# Fitting a helical minibinder to an 8-oxo-dGTP diphosphatase

A loop phenylalanine is the landmark of this site on the 8-oxo-dGTP diphosphatase from Nesterenkonia. Proline and leucine follow it in the chain, and charged residues lie around them. The binder is an 88-residue miniprotein. All structures and binding outcomes here come from computation, not measurement.

Target sequence: MESQTATEFDQTRSQAPGAARQATKTVVAAALLRRRPGHEVELFIARRTSPASVAGMWEFPGGKLEAGETLHQGLHRELREELGVDVALYAEVTGQGSKSYASEAGWWLKETTAMRLFRGEILDGEPFPLQDHDRVDWAPLTPQLLDYPWIPADRPIVEQLLKDSKS

Starting binder: SVAEILARFLRRSRGFPKAEAFFQVMTRAYDYMVERGYKPGDARFTRRFVKIHRFRAARFERKHGEDHPEGLELVKEALRELEALEAQ

Co-folded model of the target and the binder:
Amino acid sequence: MESQTATEFDQTRSQAPGAARQATKTVVAAALLRRRPGHEVELFIARRTSPASVAGMWEFPGGKLEAGETLHQGLHRELREELGVDVALYAEVTGQGSKSYASEAGWWLKETTAMRLFRGEILDGEPFPLQDHDRVDWAPLTPQLLDYPWIPADRPIVEQLLKDSKS
Amino acid sequence: SVAEILARFLRRSRGFPKAEAFFQVMTRAYDYMVERGYKPGDARFTRRFVKIHRFRAARFERKHGEDHPEGLELVKEALRELEALEAQ
């Protein structure tokens, strides 16, 4: 697979994903935001306990979509099960122009798994780490958010959120 | 008390690995709530603890109920006791 340019002399090749790359598994996740007067907007973040390859890294809460669920149905279920909270869901976080994002699939996590991520807020409950997380935190939505040890696939999404918050 | 219920079911769950794991996480949730300033014995503590564990029990049943019926029975019994405590 090759890219083309008008001059056609770029011969050191990195390859873009194929045009029809498809996700066979969908993860749904939330960028839960908290807004308080006089405070920076904060993002809810959760630290993984397993598997060993990601233990101690931070992520957006969520999980696999199950058969027969809409994206919102699956996300509401996951947040209730993982954190014990009810939420409102808003606009999807999209990454037009990012190499990590495809409009037909979402944010790539691995070869055939992509994540669909929605902005939201907690309506009821305090989020507790009930399943695959051992810590949760509310972190200011500022560039210092990138200092957390993010799961690598989630980092481009954090960058997108920060970019969106500047506009 | 919530602590007494939890201690009893953690002991009773020995020999049922999925149920034991469920109650170990319940212990972690209890400790986390205390760290966050909830006071055991307060109605607010019990209400929130029960709400959380309804969600967790529903997940346990969906994921493990068919293959671990004895563990599911322990989880359901614990939830009923917590709900009874909440109602006081």
């Amino acid at each position: 697979m090759e890219s083309q340019t008008a001059t056609e002399f770029d011969q050191t090749r990195s390859q873009a994903p194929g045009a029809a790359r498809q996700a066979t598994k969908t993860v749904v996740a939330a960028a839960l935001l908290r807004r308080r007067p006089g405070h920076e907007v904060e993002l809810f973040i959760a630290r993984r306990t397993s598997p060993a390859s990601v233990a101690g890294m931070w992520e957006f809460p969520g999980g696999k979509l199950e058969a027969g669920e809409t994206l919102h149905q699956g996300l509401h279920r996951e947040l209730r099960e993982e954190l014990g909270v009810d939420v409102a869901l808003y606009a999807e976080v999209t990454g037009q122009g990012s190499k990590s994002y495809a409009s037909e699939a979402g944010w790539w996590l691995k070869e055939t798994t992509a994540m669909r991520l929605f902005r939201g807020e907690i309506l009821d409950g305090e989020p507790f780490p009930l399943q695959d997380h051992d810590r949760v935190d509310w972190a200011p939505l500022t560039p210092q958010l990138l200092d957390y040890p993010w799961i690598p696939a989630d980092r481009p999404i954090v960058e997108q959120l920060l970019k969106d918050s500047k506009s | 008390s919530v602590a007494e219920i939890l201690a009893r079911f953690l002991r009773r769950s020995r020999g049922f690995p999925k149920a034991e794991a469920f109650f170990q996480v319940m212990t972690r949730a209890y400790d986390y709530m205390v760290e966050r300033g909830y006071k055991p014995g307060d109605a607010r503590f019990t209400r929130r603890f029960v709400k959380i564990h309804r969600f967790r029990a529903a997940r346990f049943e969906r994921k493990h109920g068919e293959d671990h019926p004895e563990g599911l029975e322990l989880v359901k019994e614990a939830l009923r006791e917590l709900e009874a405590l909440e109602a006081q």

Initially, binder helix 2 rests against target F128, P129 and L130. Helix 3 shares that patch and extends past target D86, G84 and R80 to E81 and E66. Each variant mutates the best design so far, and its mutations are kept only if the prediction improves.

## The charged edges and the phenylalanine loop

R62K on binder helix 3 leaves predicted binding level with the start. Arginine forms salt bridges with target E66 and E81, though it sits near the like charge of target R77. Lysine finds no lasting partner. Binder R59 replaces K63 in pairing with target E66, which may compensate.

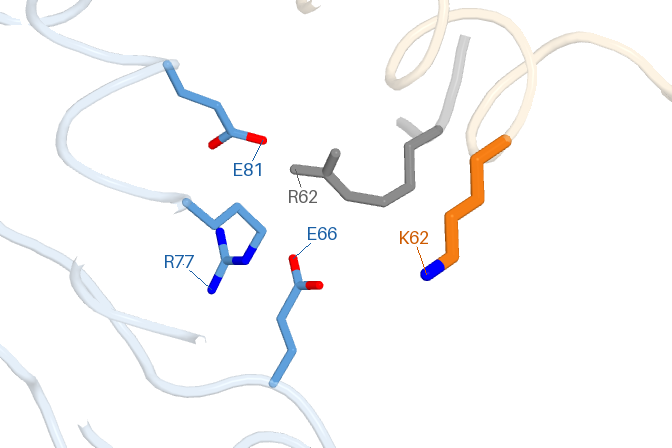
R62K beside target E66, R77 and E81, with the old side chain gray, the new one orange and target residues blue. Throughout, dashed lines are the polar contacts of just the one model drawn; the description keeps to bonds found in a majority of the models.

Modelling R28V with Y32P predicts much poorer binding. Binder Y32 lies against target F128 and P129, while R28 only grazes that loop. The variant cannot be placed reliably on the target. Proline lacks a backbone amide hydrogen and plausibly disrupts helix 2, although the two mutations are not tested separately.

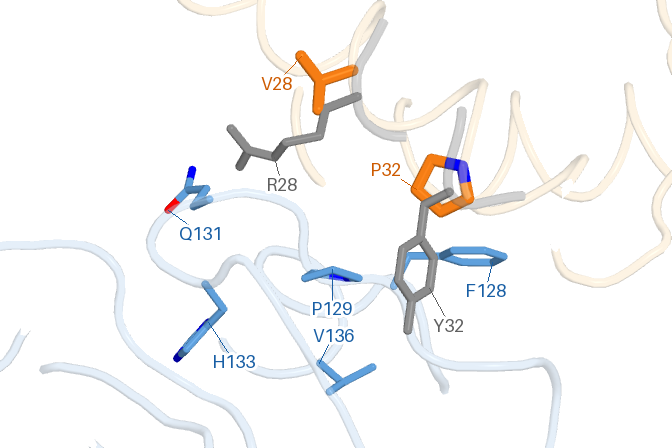
Y32P and R28V with target F128, P129, Q131 and H133.

The K51L, I52V variant is expected to bind about as well as the start. Leucine gives up the lysine's salt bridges to target D86 and D124, while the smaller valine still reaches target F128 and L130. Those charge pairs appear dispensable here, perhaps because water competes for exposed charges.

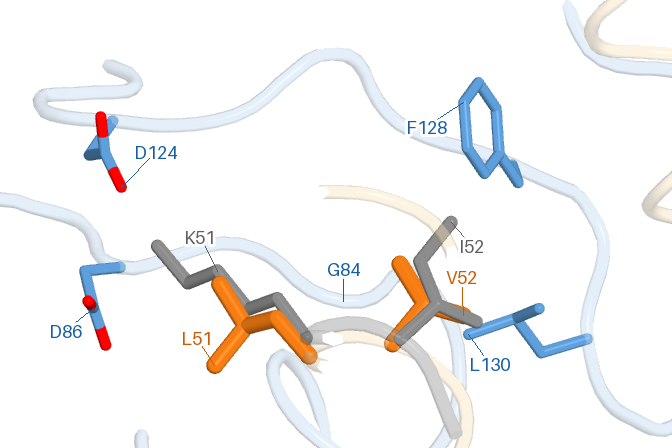
I52V and K51L with target D86, D124, F128 and L130.

## Packing and charge along helices 2 and 3

A29L and F55W together raise predicted binding sharply. On helix 2, alanine hardly reaches target L130, whereas leucine meets both F128 and L130. On helix 3, tryptophan keeps phenylalanine's contacts with target R80 and G84 and extends to V85 and D86. Both larger side chains probably fill spare room. This becomes the best design so far, and both mutations carry forward.

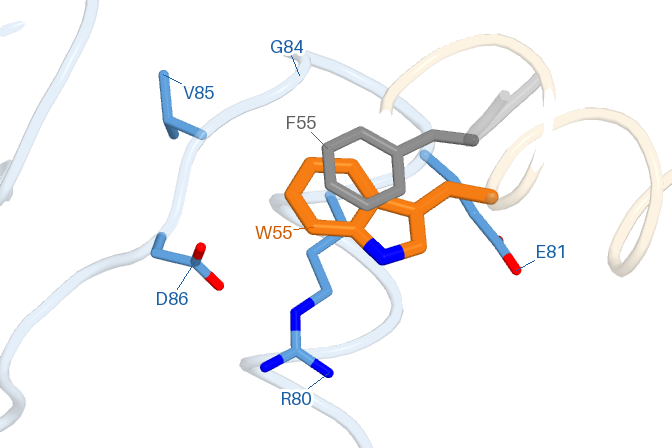
F55W with target R80, E81, G84, V85 and D86.

R59W with R62L is predicted to give far weaker binding. Both arginines pair with target E81; binder R59 also hydrogen-bonds to target Q131, and R62 pairs with target E66. No dependable bound arrangement emerges for the variant. A likely reason is that hydrophobic side chains suit this acidic patch poorly.

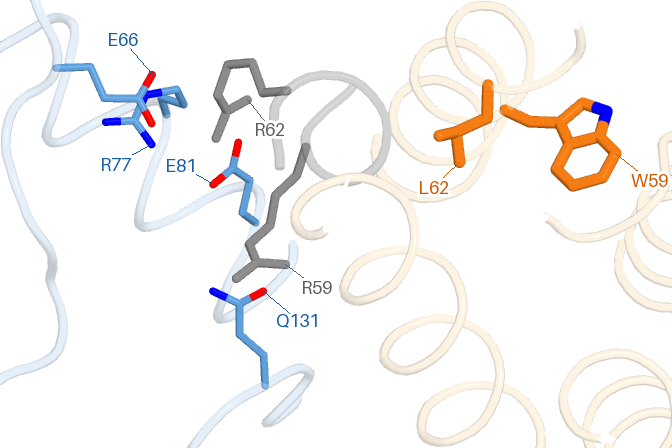
R59W and R62L laid onto the earlier design's pose, with target E66, R77, E81 and Q131.

The V25I, K63R variant roughly matches the best design so far in predicted binding. Isoleucine touches target L130 as valine does, while arginine loses the lysine's salt bridge to target E66. Elsewhere, target E81 loses its salt bridge with binder R59 but gains a backbone hydrogen bond from binder R56, so the changes may cancel.

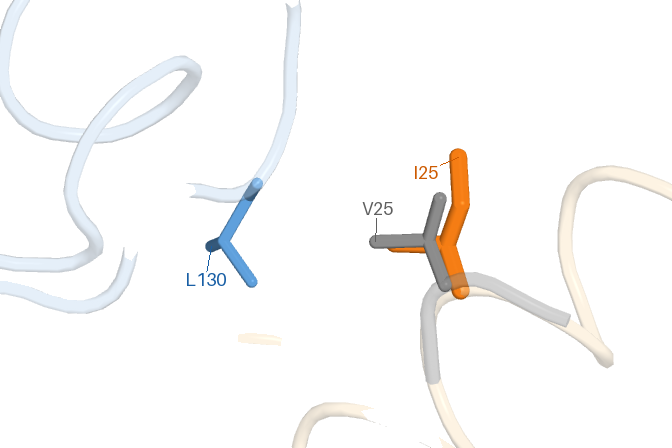
V25I next to target L130.

L29S lowers predicted binding steeply. Leucine spans target F128 and L130, but the small, polar serine reaches only F128, and binder R48 and I52 also lose packing contacts. Because this mutation stands alone, it is good evidence that hydrophobic bulk at position 29 matters.

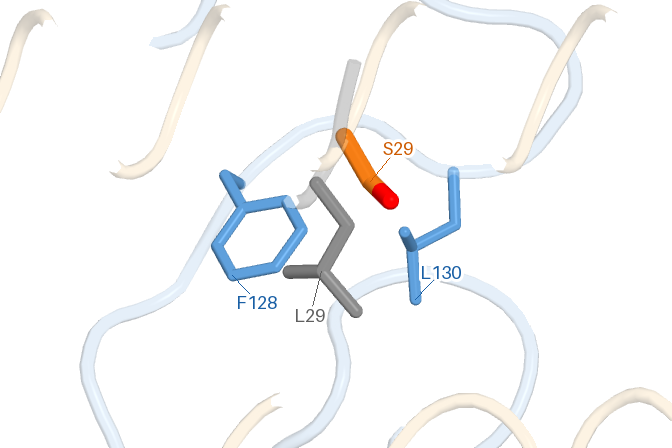
L29S with target F128 and L130.

Modelling Y38F predicts essentially unchanged binding. In the binder loop between the two helices, tyrosine only brushes target G125 and E126, and phenylalanine likewise skims E126. Nearby packing is reshuffled, but the hydroxyl group seems to contribute little in this design.

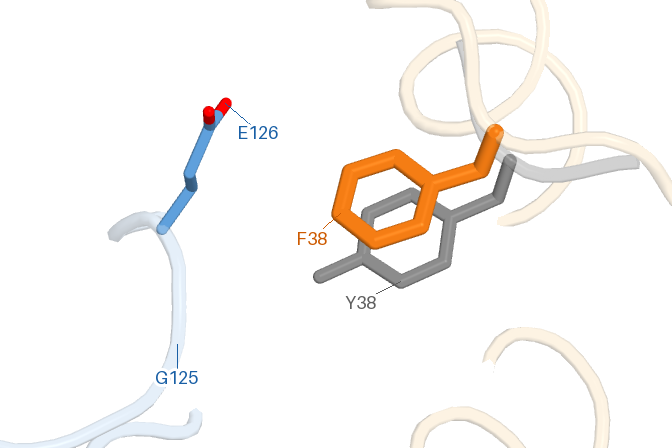
Y38F near target G125 and E126.

The R36K, W55F variant is predicted to bind much more weakly than the best design so far. Binder position 36 makes only marginal contact with either side chain. Phenylalanine at 55 surrenders target V85 and D86, making the smaller ring the likelier cause, though the lysine may contribute.

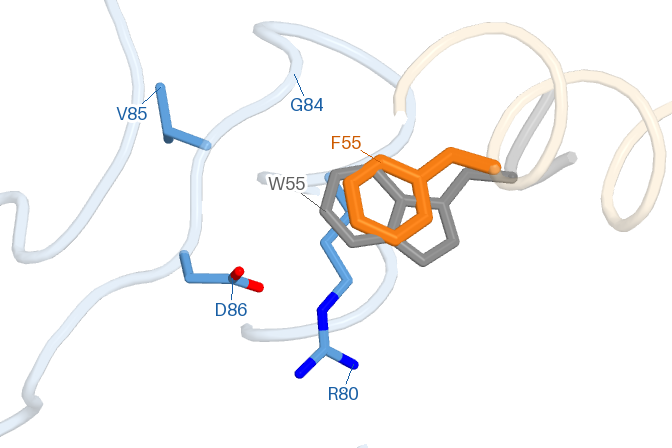
W55F with target R80, G84, V85 and D86.

## The acidic surface facing helix 3

R62E brings predicted binding down. Salt bridges to target E66 and E81 give way to a negative charge beside E66, and binder R59 loses its hydrogen bond to target Q131. Since lysine loses the same bridges without penalty in the starting design, repulsion seems the better explanation.

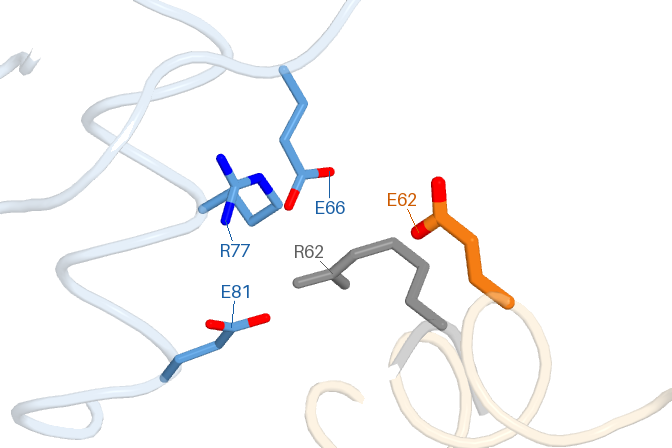
R62E with target E66, R77 and E81.

L29V with R62W is predicted to give far poorer binding. Valine retains target L130 but falls short of F128, while tryptophan leans on target E66 without arginine's charge pairing. Either could be responsible, although the loss at 29 echoes the serine result.

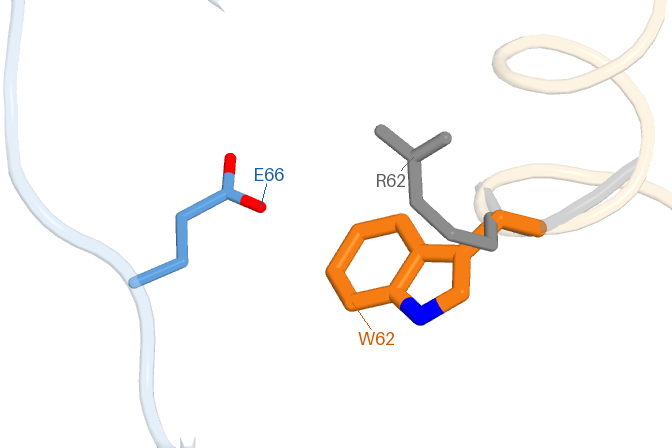
R62W beside target E66, with the old binder laid onto the new pose.

The W55D, R59T variant is expected to bind far less tightly than the best design so far. Aspartate removes the broad aromatic contact and brings a like charge near target D86. Threonine still touches target E81, but lacks arginine's salt bridge there and its hydrogen bond to target Q131. Packing and electrostatics probably both suffer.

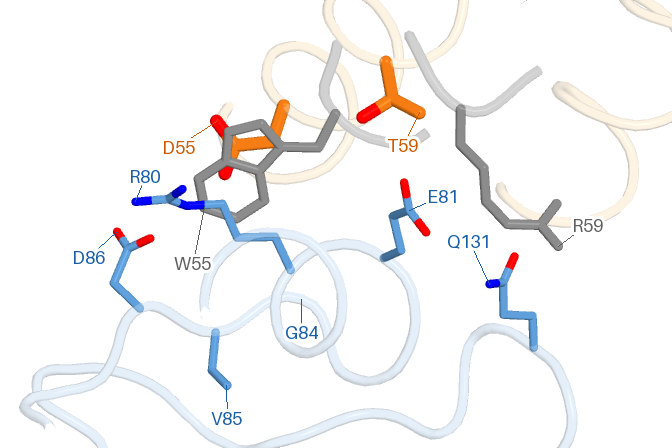
W55D and R59T with target R80, E81, D86 and Q131.

## Around target F128 to Q131

Y32M on helix 2 raises predicted binding. Methionine lies against target F128 and P129 just as tyrosine does, so the contacts alone do not explain the gain; a flexible chain may simply fit the two rings better. M32 joins L29 and W55 in the best design so far.

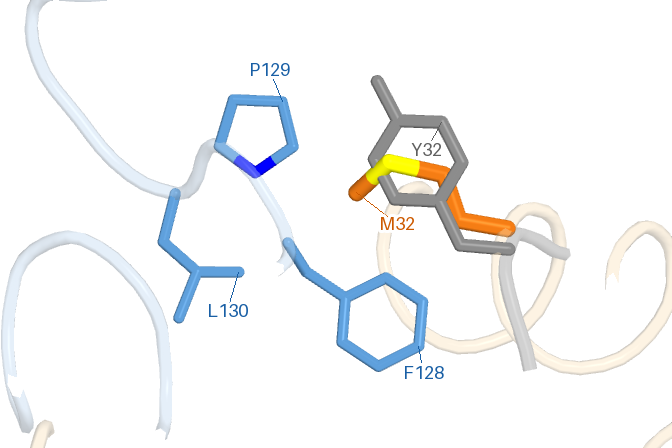
Y32M with target F128, P129 and L130.

V25T with R36A is expected to give stronger binding. Threonine keeps valine's contact with target L130, and alanine keeps arginine's with target F128. Binder R56 gains a hydrogen bond to target Q131, which may help, but neither mutation can be credited alone. Both carry forward.

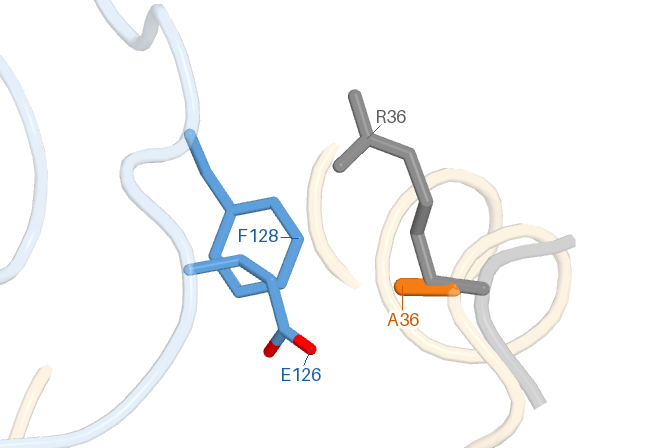
R36A with target E126 and F128.

The W55F, R56Q variant is predicted to bind more weakly than the best design so far. Glutamine preserves arginine's contacts with target E81, L130 and Q131, whereas phenylalanine again loses target V85 and D86. This points toward the smaller ring, although binder K63 also loses its salt bridge to target E66.

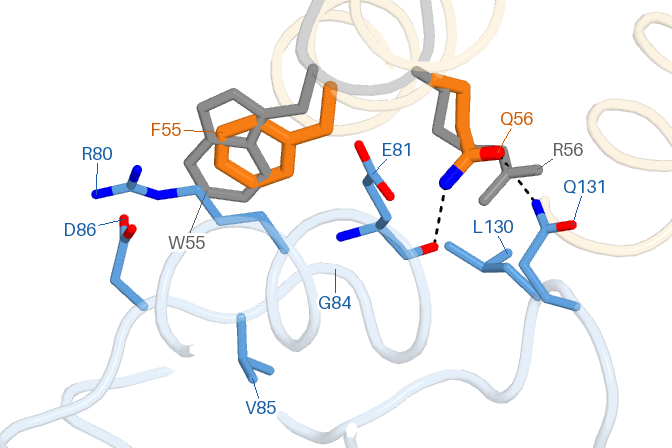
W55F and R56Q with target E81, V85, D86, L130 and Q131.

## The interface as a whole

The best design overall carries V25T, A29L, Y32M, R36A and F55W. Its interface is modelled with confidence, and it is predicted to bind far better than the start.

Final binder: SVAEILARFLRRSRGFPKAEAFFQTMTRLYDMMVEAGYKPGDARFTRRFVKIHRWRAARFERKHGEDHPEGLELVKEALRELEALEAQ

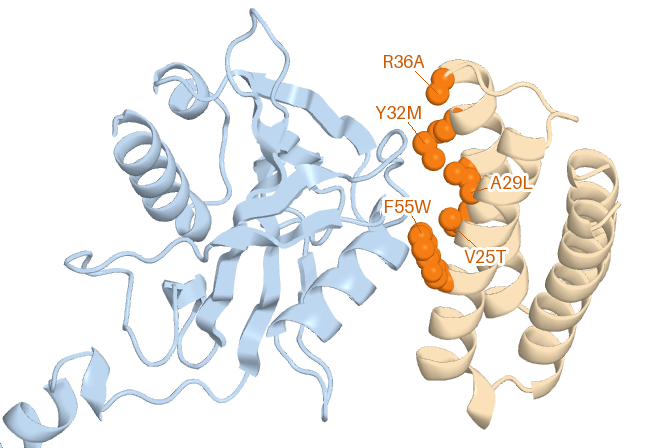
The final complex, with the target pale blue, the binder pale orange and side chains that differ from the start as orange spheres.

The predictions favor a binder that covers target F128, P129 and L130 with hydrophobic side chains: leucine at 29, long enough to span the patch, and methionine at 32. Threonine at 25 and alanine at 36 are favored as a pair. On helix 3 they favor tryptophan at 55, reaching from target R80 to D86, although that position always changes alongside another.

Beyond these patches, the favored binder is polar, with R56 and R59 hydrogen-bonding to target Q131 and a positive residue at 62 near target E66 and E81. Binder positions 38, 51, 52 and 63 tolerate the substitutions tried. The predictions argue against acidic residues beside target E66 or D86, hydrophobic replacement of both R59 and R62, proline within helix 2, and smaller side chains at 29 or 55.